# Fitting a minibinder to a helical patch on a methyltransferase domain

A partly hydrophobic protein surface poses a chemical problem: a binder must cover its nonpolar groups while satisfying the polar ones whose water it displaces. Our target is a methyltransferase small domain-containing protein from Thermoprotei, and the binder is a helical minibinder of 88 residues.

Target sequence: MEVYGVKIYIHPEVYAPSDDTYLLLESLSVPRNAKFLDMGSGTGIVGIYAALHGASFVISIDVNTKASLITQCNAYLNGVPNIVNSVNASLFETLRKKLRFDIIAFNPPYLPVKDKGLLERAWSGGKSGRKIIDRFLNNVSNYLKDNGTLFLVQSSLSNPDKTMKFLRGQGFKTEIVRSKRFFFEEILVIKAYRRS

Starting binder: MNRLERIFREASDLGKELIQALKDGEMTLEEVEERTGEINEEYQQRILEAADEDGEDEEEAEDMVELIPMLAAAILRRARSIAEAQAQ

Here is the predicted structure of the unmutated complex.
């Protein structure tokens, strides 16, 4: 398929681009020669998009091995196999502690709800989807440049106000730059940065 | 990184070398196509052999093997695009 100028192979076991992905892509502004972190890469579309729009170094991380390998295939397909570096890992666990990014983008799994049929990704033992989000938030400032920007996709069902309060407590300015309503939830893109 | 993933990523790294050689004029498109086909066959075989040697789950091995032709196809499409641009 081709979406937002990015050619991608899809795989049934890898999260395909969808409305949450599109909101994130529409929110991005990629500085020339940016170092970009695509957390929760899926097919790699976000990191590959960043590479096509001027990022000079991209790390694409997914806990799903098939996602990280498909990301590498898709990087080839788009002519950026040397810019996009796919990694099979959980969040920041394999990143060097001194590495800093201009942009970090994260589309996390949000709260799985029992018997709703939309979400069966109870990665944190069937509890709140915030366990992954909170682990990310506790570490993200260590990997973001002082003038860097975080773009985070979140559902209204996983308490985005708590997310924004936490980030503001760390000195970030936060705003909701895009949103879209789906039945009983709203999908939000939160932008966070420290520079005025 | 498990052994099967490492074998896959080795194939990917070889593809980067082929693409660079094509860009530098050190290989022709035909040579890259031939080498990519050899990688496609060899690395499927290597994944199957490694999975058997390590007692890996057969379903995981099949999933990983299926990704090699996808990688090879992506390398070929990129190589053909480069060669087309060079002919202009």
């Amino acid at each position: 398929m081709e979406v937002y100028g990015v050619k991608i192979y899809i795989h049934p076991e890898v999260y395909a681009p969808s409305d949450d992905t599109y909101l994130l892509l529409e929110s991005l502004s990629v500085p020339r020669n940016a170092k970009f972190l695509d957390m929760g890469s899926g097919t790699g579309i976000v990191g590959i998009y960043a590479a096509l729009h001027g990022a000079s170094f991209v790390i694409s991380i997914d806990v799903n091995t098939k996602a990280s390998l498909i990301t590498q295939c898709n990087a080839y397909l788009n002519g950026v196999p040397n810019i996009v570096n796919s990694v099979n890992a959980s969040l920041f666990e394999t990143l060097r502690k001194k590495l800093r990014f201009d942009i970090i983008a994260f589309n996390p799994p949000y709260l799985p709800v029992k018997d709703k049929g939309l979400l069966e990704r109870a990665w944190s033992g069937g509890k709140s989807g915030r366990k992954i989000i909170d682990r990310f938030l506790n570490n993200v400032s260590n990997y973001l440049k002082d003038n860097g920007t975080l773009f985070l996709v979140q559902s209204s069902l996983s308490n985005p106000d708590k997310t924004m309060k936490f980030l503001r407590g760390q000195g970030f300015k936060t705003e909701i730059v895009r949103s879209k309503r789906f039945f009983f939830e709203e999908i939000l893109v939160i932008k966070a940065y420290r520079r005025s | 990184m498990n052994r099967l993933e490492r074998i896959f990523r080795e194939a990917s790294d070889l593809g980067k070398e082929l693409i660079q050689a094509l860009k530098d004029g050190e290989m022709t498109l035909e040579e890259v196509e031939e080498r990519t086909g050899e990688i496609n066959e060899e690395y499927q075989q290597r994944i199957l052999e490694a999975a058997d040697e390590d007692g890996e789950d057969e379903e995981e091995a099949e999933d990983m093997v299926e990704l090699i032709p996808m990688l090879a196809a992506a390398i070929l499409r990129r190589a053909r695009s480069i060669a087309e641009a060079q002919a202009q």

The site centers on a target helix bearing Leu69, Ile70, Cys73, Tyr76 and Leu77, which the binder initially meets with its first and third helices. The complexes described here are computer models, and the binding outcomes are predictions drawn from them rather than measurements. Each design is made from, and compared with, the working design, meaning the best so far.

## Design 1: S12A, L71F, R78Q

With S12A, L71F and R78Q, the predicted interaction suffers badly. In the starting binder, the Ser12 backbone hydrogen-bonds to target Tyr76, Leu71 lies against target Cys73 and Tyr76, and Arg78 rests on target Gly79. The variant cannot be placed reliably. Phenylalanine may crowd the space that leucine fills, but any of these replacements could be responsible.

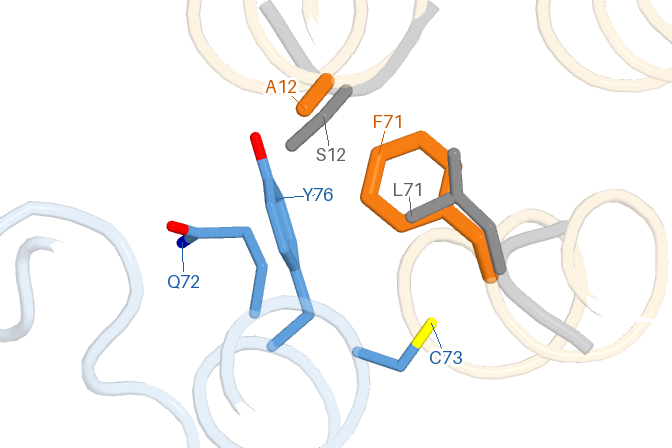
L71F and S12A near target Gln72, Cys73 and Tyr76, with old side chains gray, new ones orange and target residues blue. Here and below, any dashes link polar atoms that lie close in one sampled model; some don't hold up in repeat predictions, and the text doesn't count them.

## Design 2: I19L

The I19L variant is predicted to underperform the working design. Binder Ile19 only grazes target Tyr76, whereas leucine settles against it. Elsewhere, however, binder Met70 loses contact with target Cys73, so a gain at the edge may come at the center's expense.

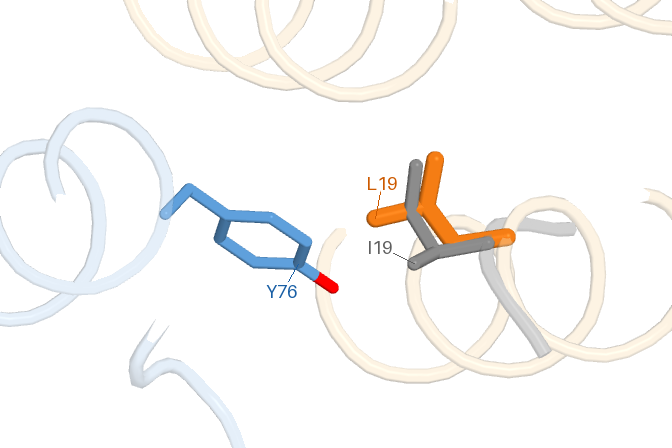
I19L beside target Tyr76.

## Design 3: K16E, L67I, A73L

The K16E, L67I, A73L variant is predicted to bind less avidly than the working design. The binder shifts to another surface. Its residue 16 leaves target Tyr76 and Pro81 for Val113 and Lys114, and its residue 67 abandons target Leu69 and Ile70. Binder Leu73 meets target Tyr110, Ser155 and Leu157. Charge reversal and altered packing could both contribute.

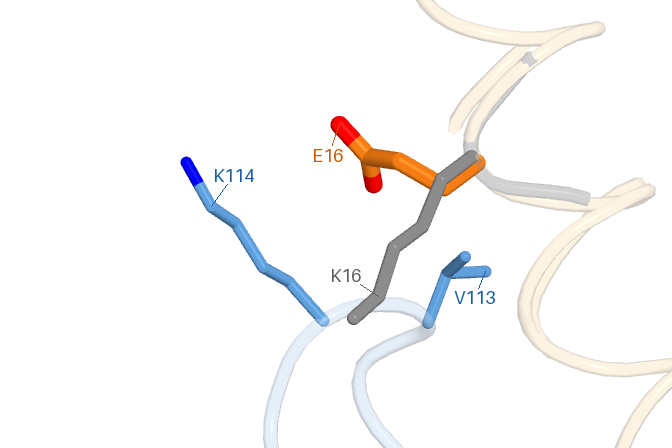
K16E near target Val113 and Lys114, with the old binder laid onto the new pose.

## Design 4: G15F, M70W, A74I

G15F, M70W and A74I leave a much weaker predicted binder. Beforehand, binder Met70 contacts target Tyr9 and Cys73, while binder Gly15 and Ala74 just brush Tyr76. Afterward no dependable arrangement emerges. Every replacement adds bulk, so together they may overfill the interface.

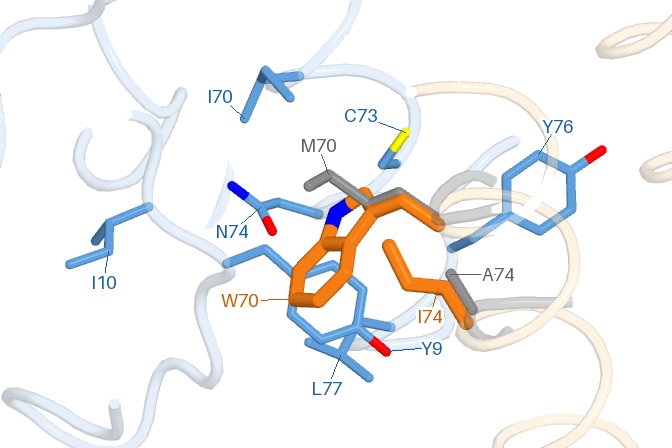
M70W and A74I laid onto the earlier pose, near target Tyr9, Ile70, Cys73, Tyr76 and Leu77.

## Design 5: V65A

With V65A, the modeled interaction benefits, and this becomes the working design. Neither valine nor alanine at binder position 65 touches the target consistently. Binder Phe8 gains contact with target Cys73, while binder Asp63 stops nestling against target Lys66. The effect is presumably indirect, perhaps a small adjustment in how the binder's helices sit together.

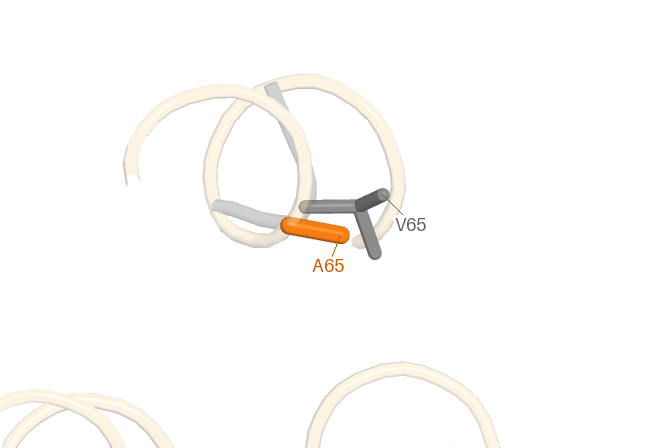
V65A, with no target residue close enough to draw.

## Design 6: E5K, R9K, L71V

The E5K, R9K, L71V variant falls far short of the working design in the predictions. Binder Glu5 had touched target Thr65 and Leu69, Arg9 had hydrogen-bonded to target Ser68 and Ser86, and Leu71 had covered target Cys73 and Tyr76. The binder now relocates, with its Lys5 against target Leu119 and Trp123 and its Lys9 lacking a regular partner. Disturbing both contact helices at once probably undermines the original fit.

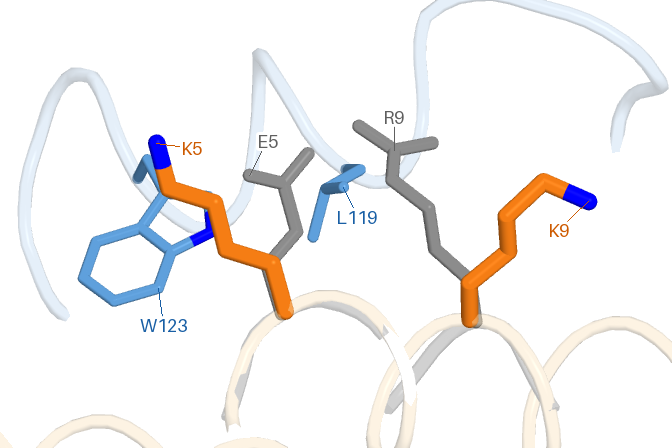
R9K and E5K with target Leu119 and Trp123, the old binder laid onto the new pose.

## Design 7: I19A

The I19A variant is expected to bind far less avidly than the working design. It has no reliable placement, although binder Ile19 had only skimmed target Tyr76. So faint a contact hardly explains the loss. The larger side chain may instead support the binder's own fold.

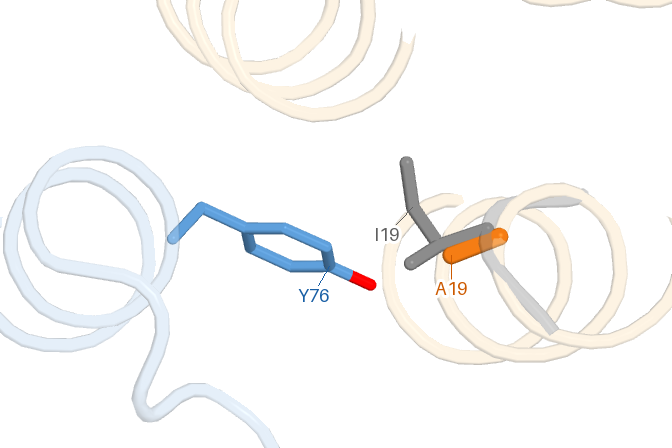
I19A beside target Tyr76.

## Design 8: E5Q, R9E, M70Q

E5Q, R9E and M70Q make the binder much weaker by prediction, and no convincing complex forms. Glutamate at binder position 9 cannot donate arginine's hydrogen bonds to target Ser68 and Ser86, and glutamine at 70 puts a polar amide where methionine met target Tyr9. Either could hurt, as could neutralizing binder Glu5 beside target Thr65.

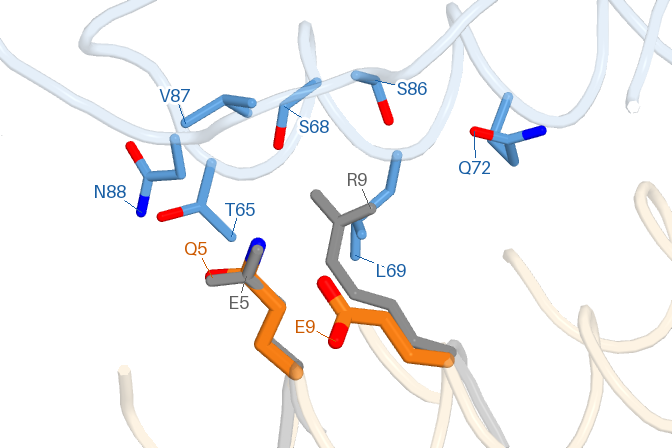
R9E and E5Q laid onto the earlier pose, near target Thr65, Ser68, Leu69 and Ser86.

## Design 9: F8Y, K16Q, E60T

Under F8Y, K16Q and E60T, the computed interaction suffers severely. In the working design, binder Phe8 covers target Leu69 and Cys73, Lys16 hydrogen-bonds to the target's Pro81 backbone, and Glu60 forms a salt bridge with target Lys66. The variant's position is uncertain. A hydroxyl in a nonpolar contact and the loss of either charge are all plausible causes.

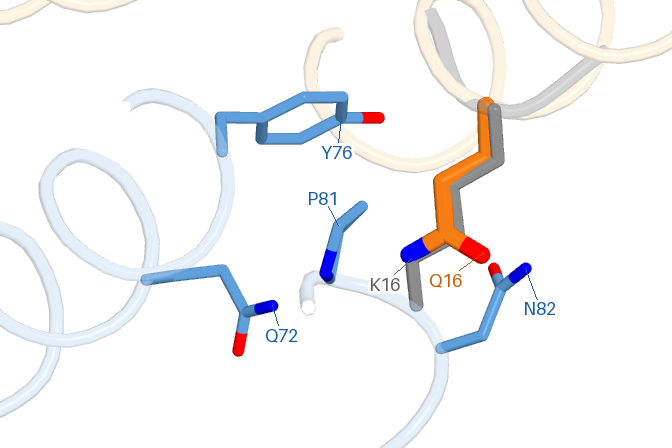
K16Q near target Gln72, Tyr76, Pro81 and Asn82.

## Design 10: R9W

The R9W variant is predicted to fare worse than the working design. Binder Trp9 keeps contact with target Leu69 and lies against Gln72 and Ser86, but gives up arginine's hydrogen bonds to Ser68 and Ser86. New hydrogen bonds link binder Glu5 to target Thr65 and binder Ser12 to target Gln72. In this background, the exchange apparently does not pay.

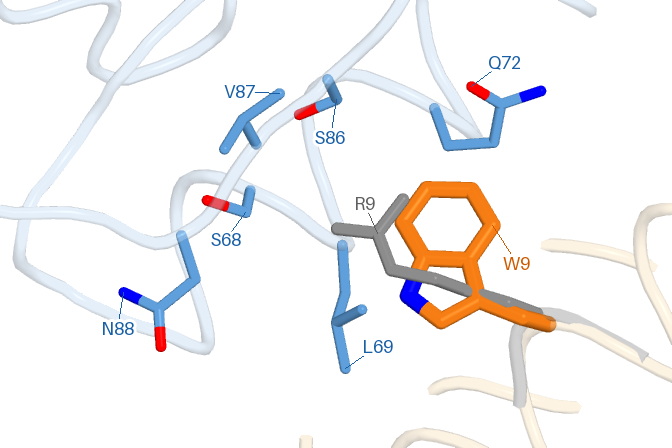
R9W among target Ser68, Leu69, Gln72 and Ser86.

## Design 11: F8I, R9M, I75L

The F8I, R9M, I75L variant is expected to bind much less avidly than the working design, and the model cannot seat it with confidence. The binder loses both its Phe8 ring over target Leu69 and Cys73 and its Arg9 hydrogen-bond donors, while residue 75 changes shape beside target Tyr76. All the new residues are hydrophobic, which suggests that hydrophobicity alone is insufficient.

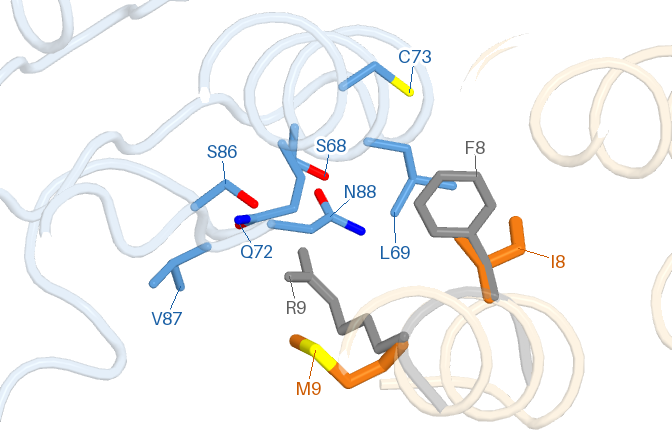
R9M and F8I laid onto the earlier pose, near target Ser68, Leu69, Cys73 and Ser86.

## Design 12: R78H

R78H yields a much stronger predicted binder and joins V65A in the working design. Binder Arg78 rested only on target Gly79, whereas histidine also reaches Tyr76 and Pro81. Binder Ala74 now closes onto target Cys73. A compact, flat ring probably fits this corner between helix and loop better than a long, flexible chain.

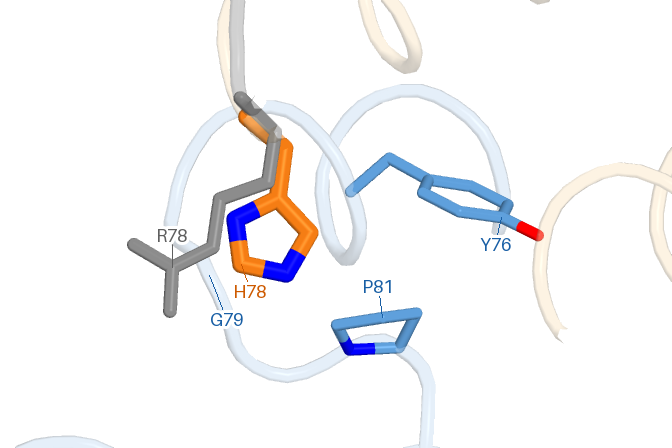
R78H beside target Tyr76, Gly79 and Pro81.

## Design 13: S12E

With S12E, the predicted interaction suffers greatly. Binder residue 12 keeps its backbone hydrogen bond to target Tyr76, and glutamate adds contact with target Gln72. The likely cost is squeezing a larger, charged group into a space where it sheds water without gaining a salt bridge.

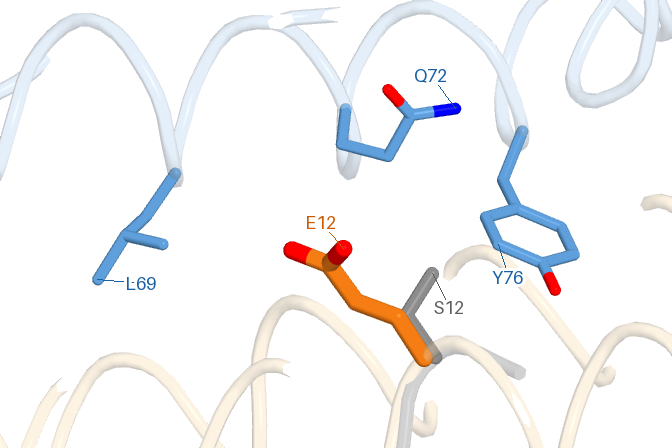
S12E near target Leu69, Gln72 and Tyr76.

## Design 14: E5R, L71E, R77K

In the modeling, the E5R, L71E, R77K variant greatly underperforms the working design and finds no trustworthy orientation. Binder Glu5 had touched target Thr65, and binder Arg77 had touched target Leu77. My chief suspect is L71E, which puts a carboxylate where leucine covered target Cys73 and Tyr76, though its effect is not isolated.

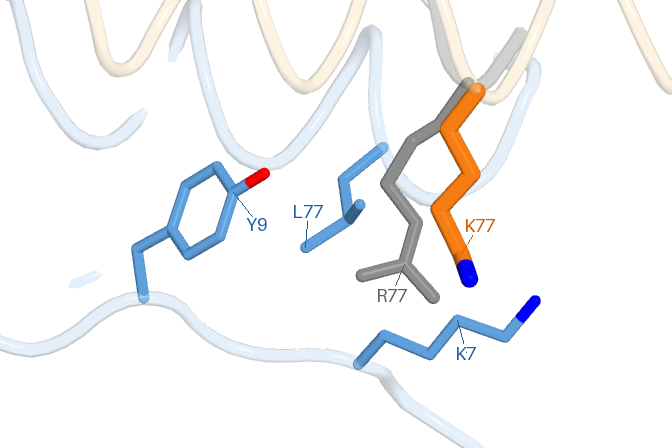
R77K laid onto the earlier pose, near target Lys7, Tyr9 and Leu77.

## Design 15: E30A

The E30A variant is expected to bind about as well as the working design. Position 30 lies on the binder's second helix and has no lasting target contact with either side chain, which fits the neutral result. The working design keeps Glu30.

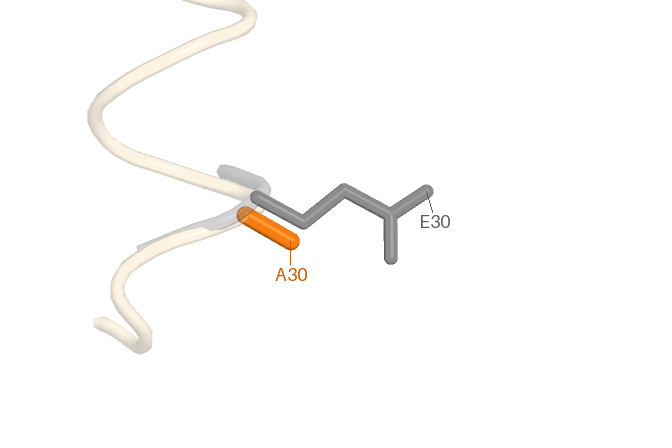
E30A, with no target residue within drawing range.

## Design 16: I19M

I19M leaves a roughly equally good predicted binder and is not carried forward. Like isoleucine, binder Met19 merely brushes target Tyr76. Since leucine and alanine both fared worse in an earlier background, this position may need hydrophobic bulk that does not press on the tyrosine.

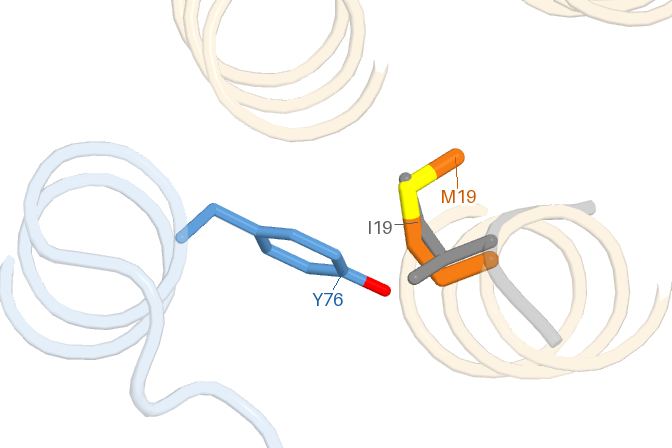
I19M beside target Tyr76.

## Design 17: R9W, E49D, R77V

With R9W, E49D and R77V, the predicted interaction benefits, and all are kept. Binder Trp9 again trades the serine hydrogen bonds for a position against target Leu69 and Gln72. Hydrogen bonds reappear from binder Glu5 to target Thr65 and from binder Ser12 to target Gln72, which binder Phe8 now also touches. Binder Val77 preserves the contact with target Leu77 using a wholly nonpolar side chain, while residue 49 stays off the interface.

R9W alone was unfavorable in design 10, so the gain cannot simply be credited to tryptophan. It may come from the accompanying replacements, or depend on His78 now being present.

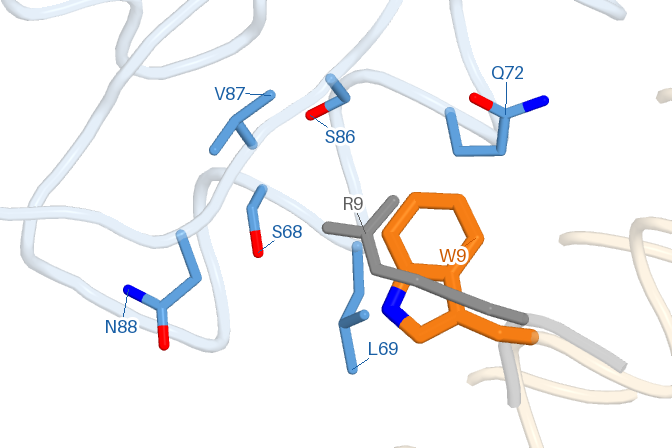
R9W near target Ser68, Leu69, Gln72 and Ser86.

## The resulting binder

Design 17 is the best overall, carrying R9W, E49D, V65A, R77V and R78H. It is predicted to bind far better than the starting binder, and its interface is modeled with confidence.

Final binder: MNRLERIFWEASDLGKELIQALKDGEMTLEEVEERTGEINEEYQQRILDAADEDGEDEEEAEDMAELIPMLAAAILVHARSIAEAQAQ

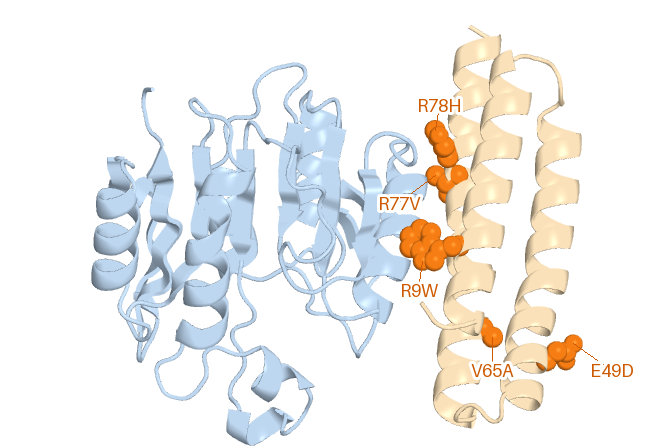
The final complex, with the target pale blue, the binder pale orange and side chains that differ from the start as orange spheres.

## What this target wants

The predictions favor a close-fitting nonpolar center. Binder Phe8, Met64 and Leu67 surround target Leu69, while Met70, Leu71 and Ala74 cover Cys73, and Leu71 and Ile75 meet Tyr76. Val77 lies against target Leu77. The clearest single gain comes from histidine at binder position 78, against target Tyr76, Gly79 and Pro81.

Around that center, the favored models keep polar partners: binder Glu5 for target Thr65, a small Ser12 for Gln72, Lys16 for the Pro81 backbone and Glu60 for Lys66. Binder position 9 can hold hydrogen-bonding arginine or, in a suitable background, tryptophan. Off the main interface, the predictions prefer alanine to valine at 65, and isoleucine or methionine at 19.

They argue against glutamate at binder position 12 and against alanine or leucine at 19. They also disfavor extra bulk or polar groups in the nonpolar center, though that evidence comes from combined replacements and is less secure for any one position.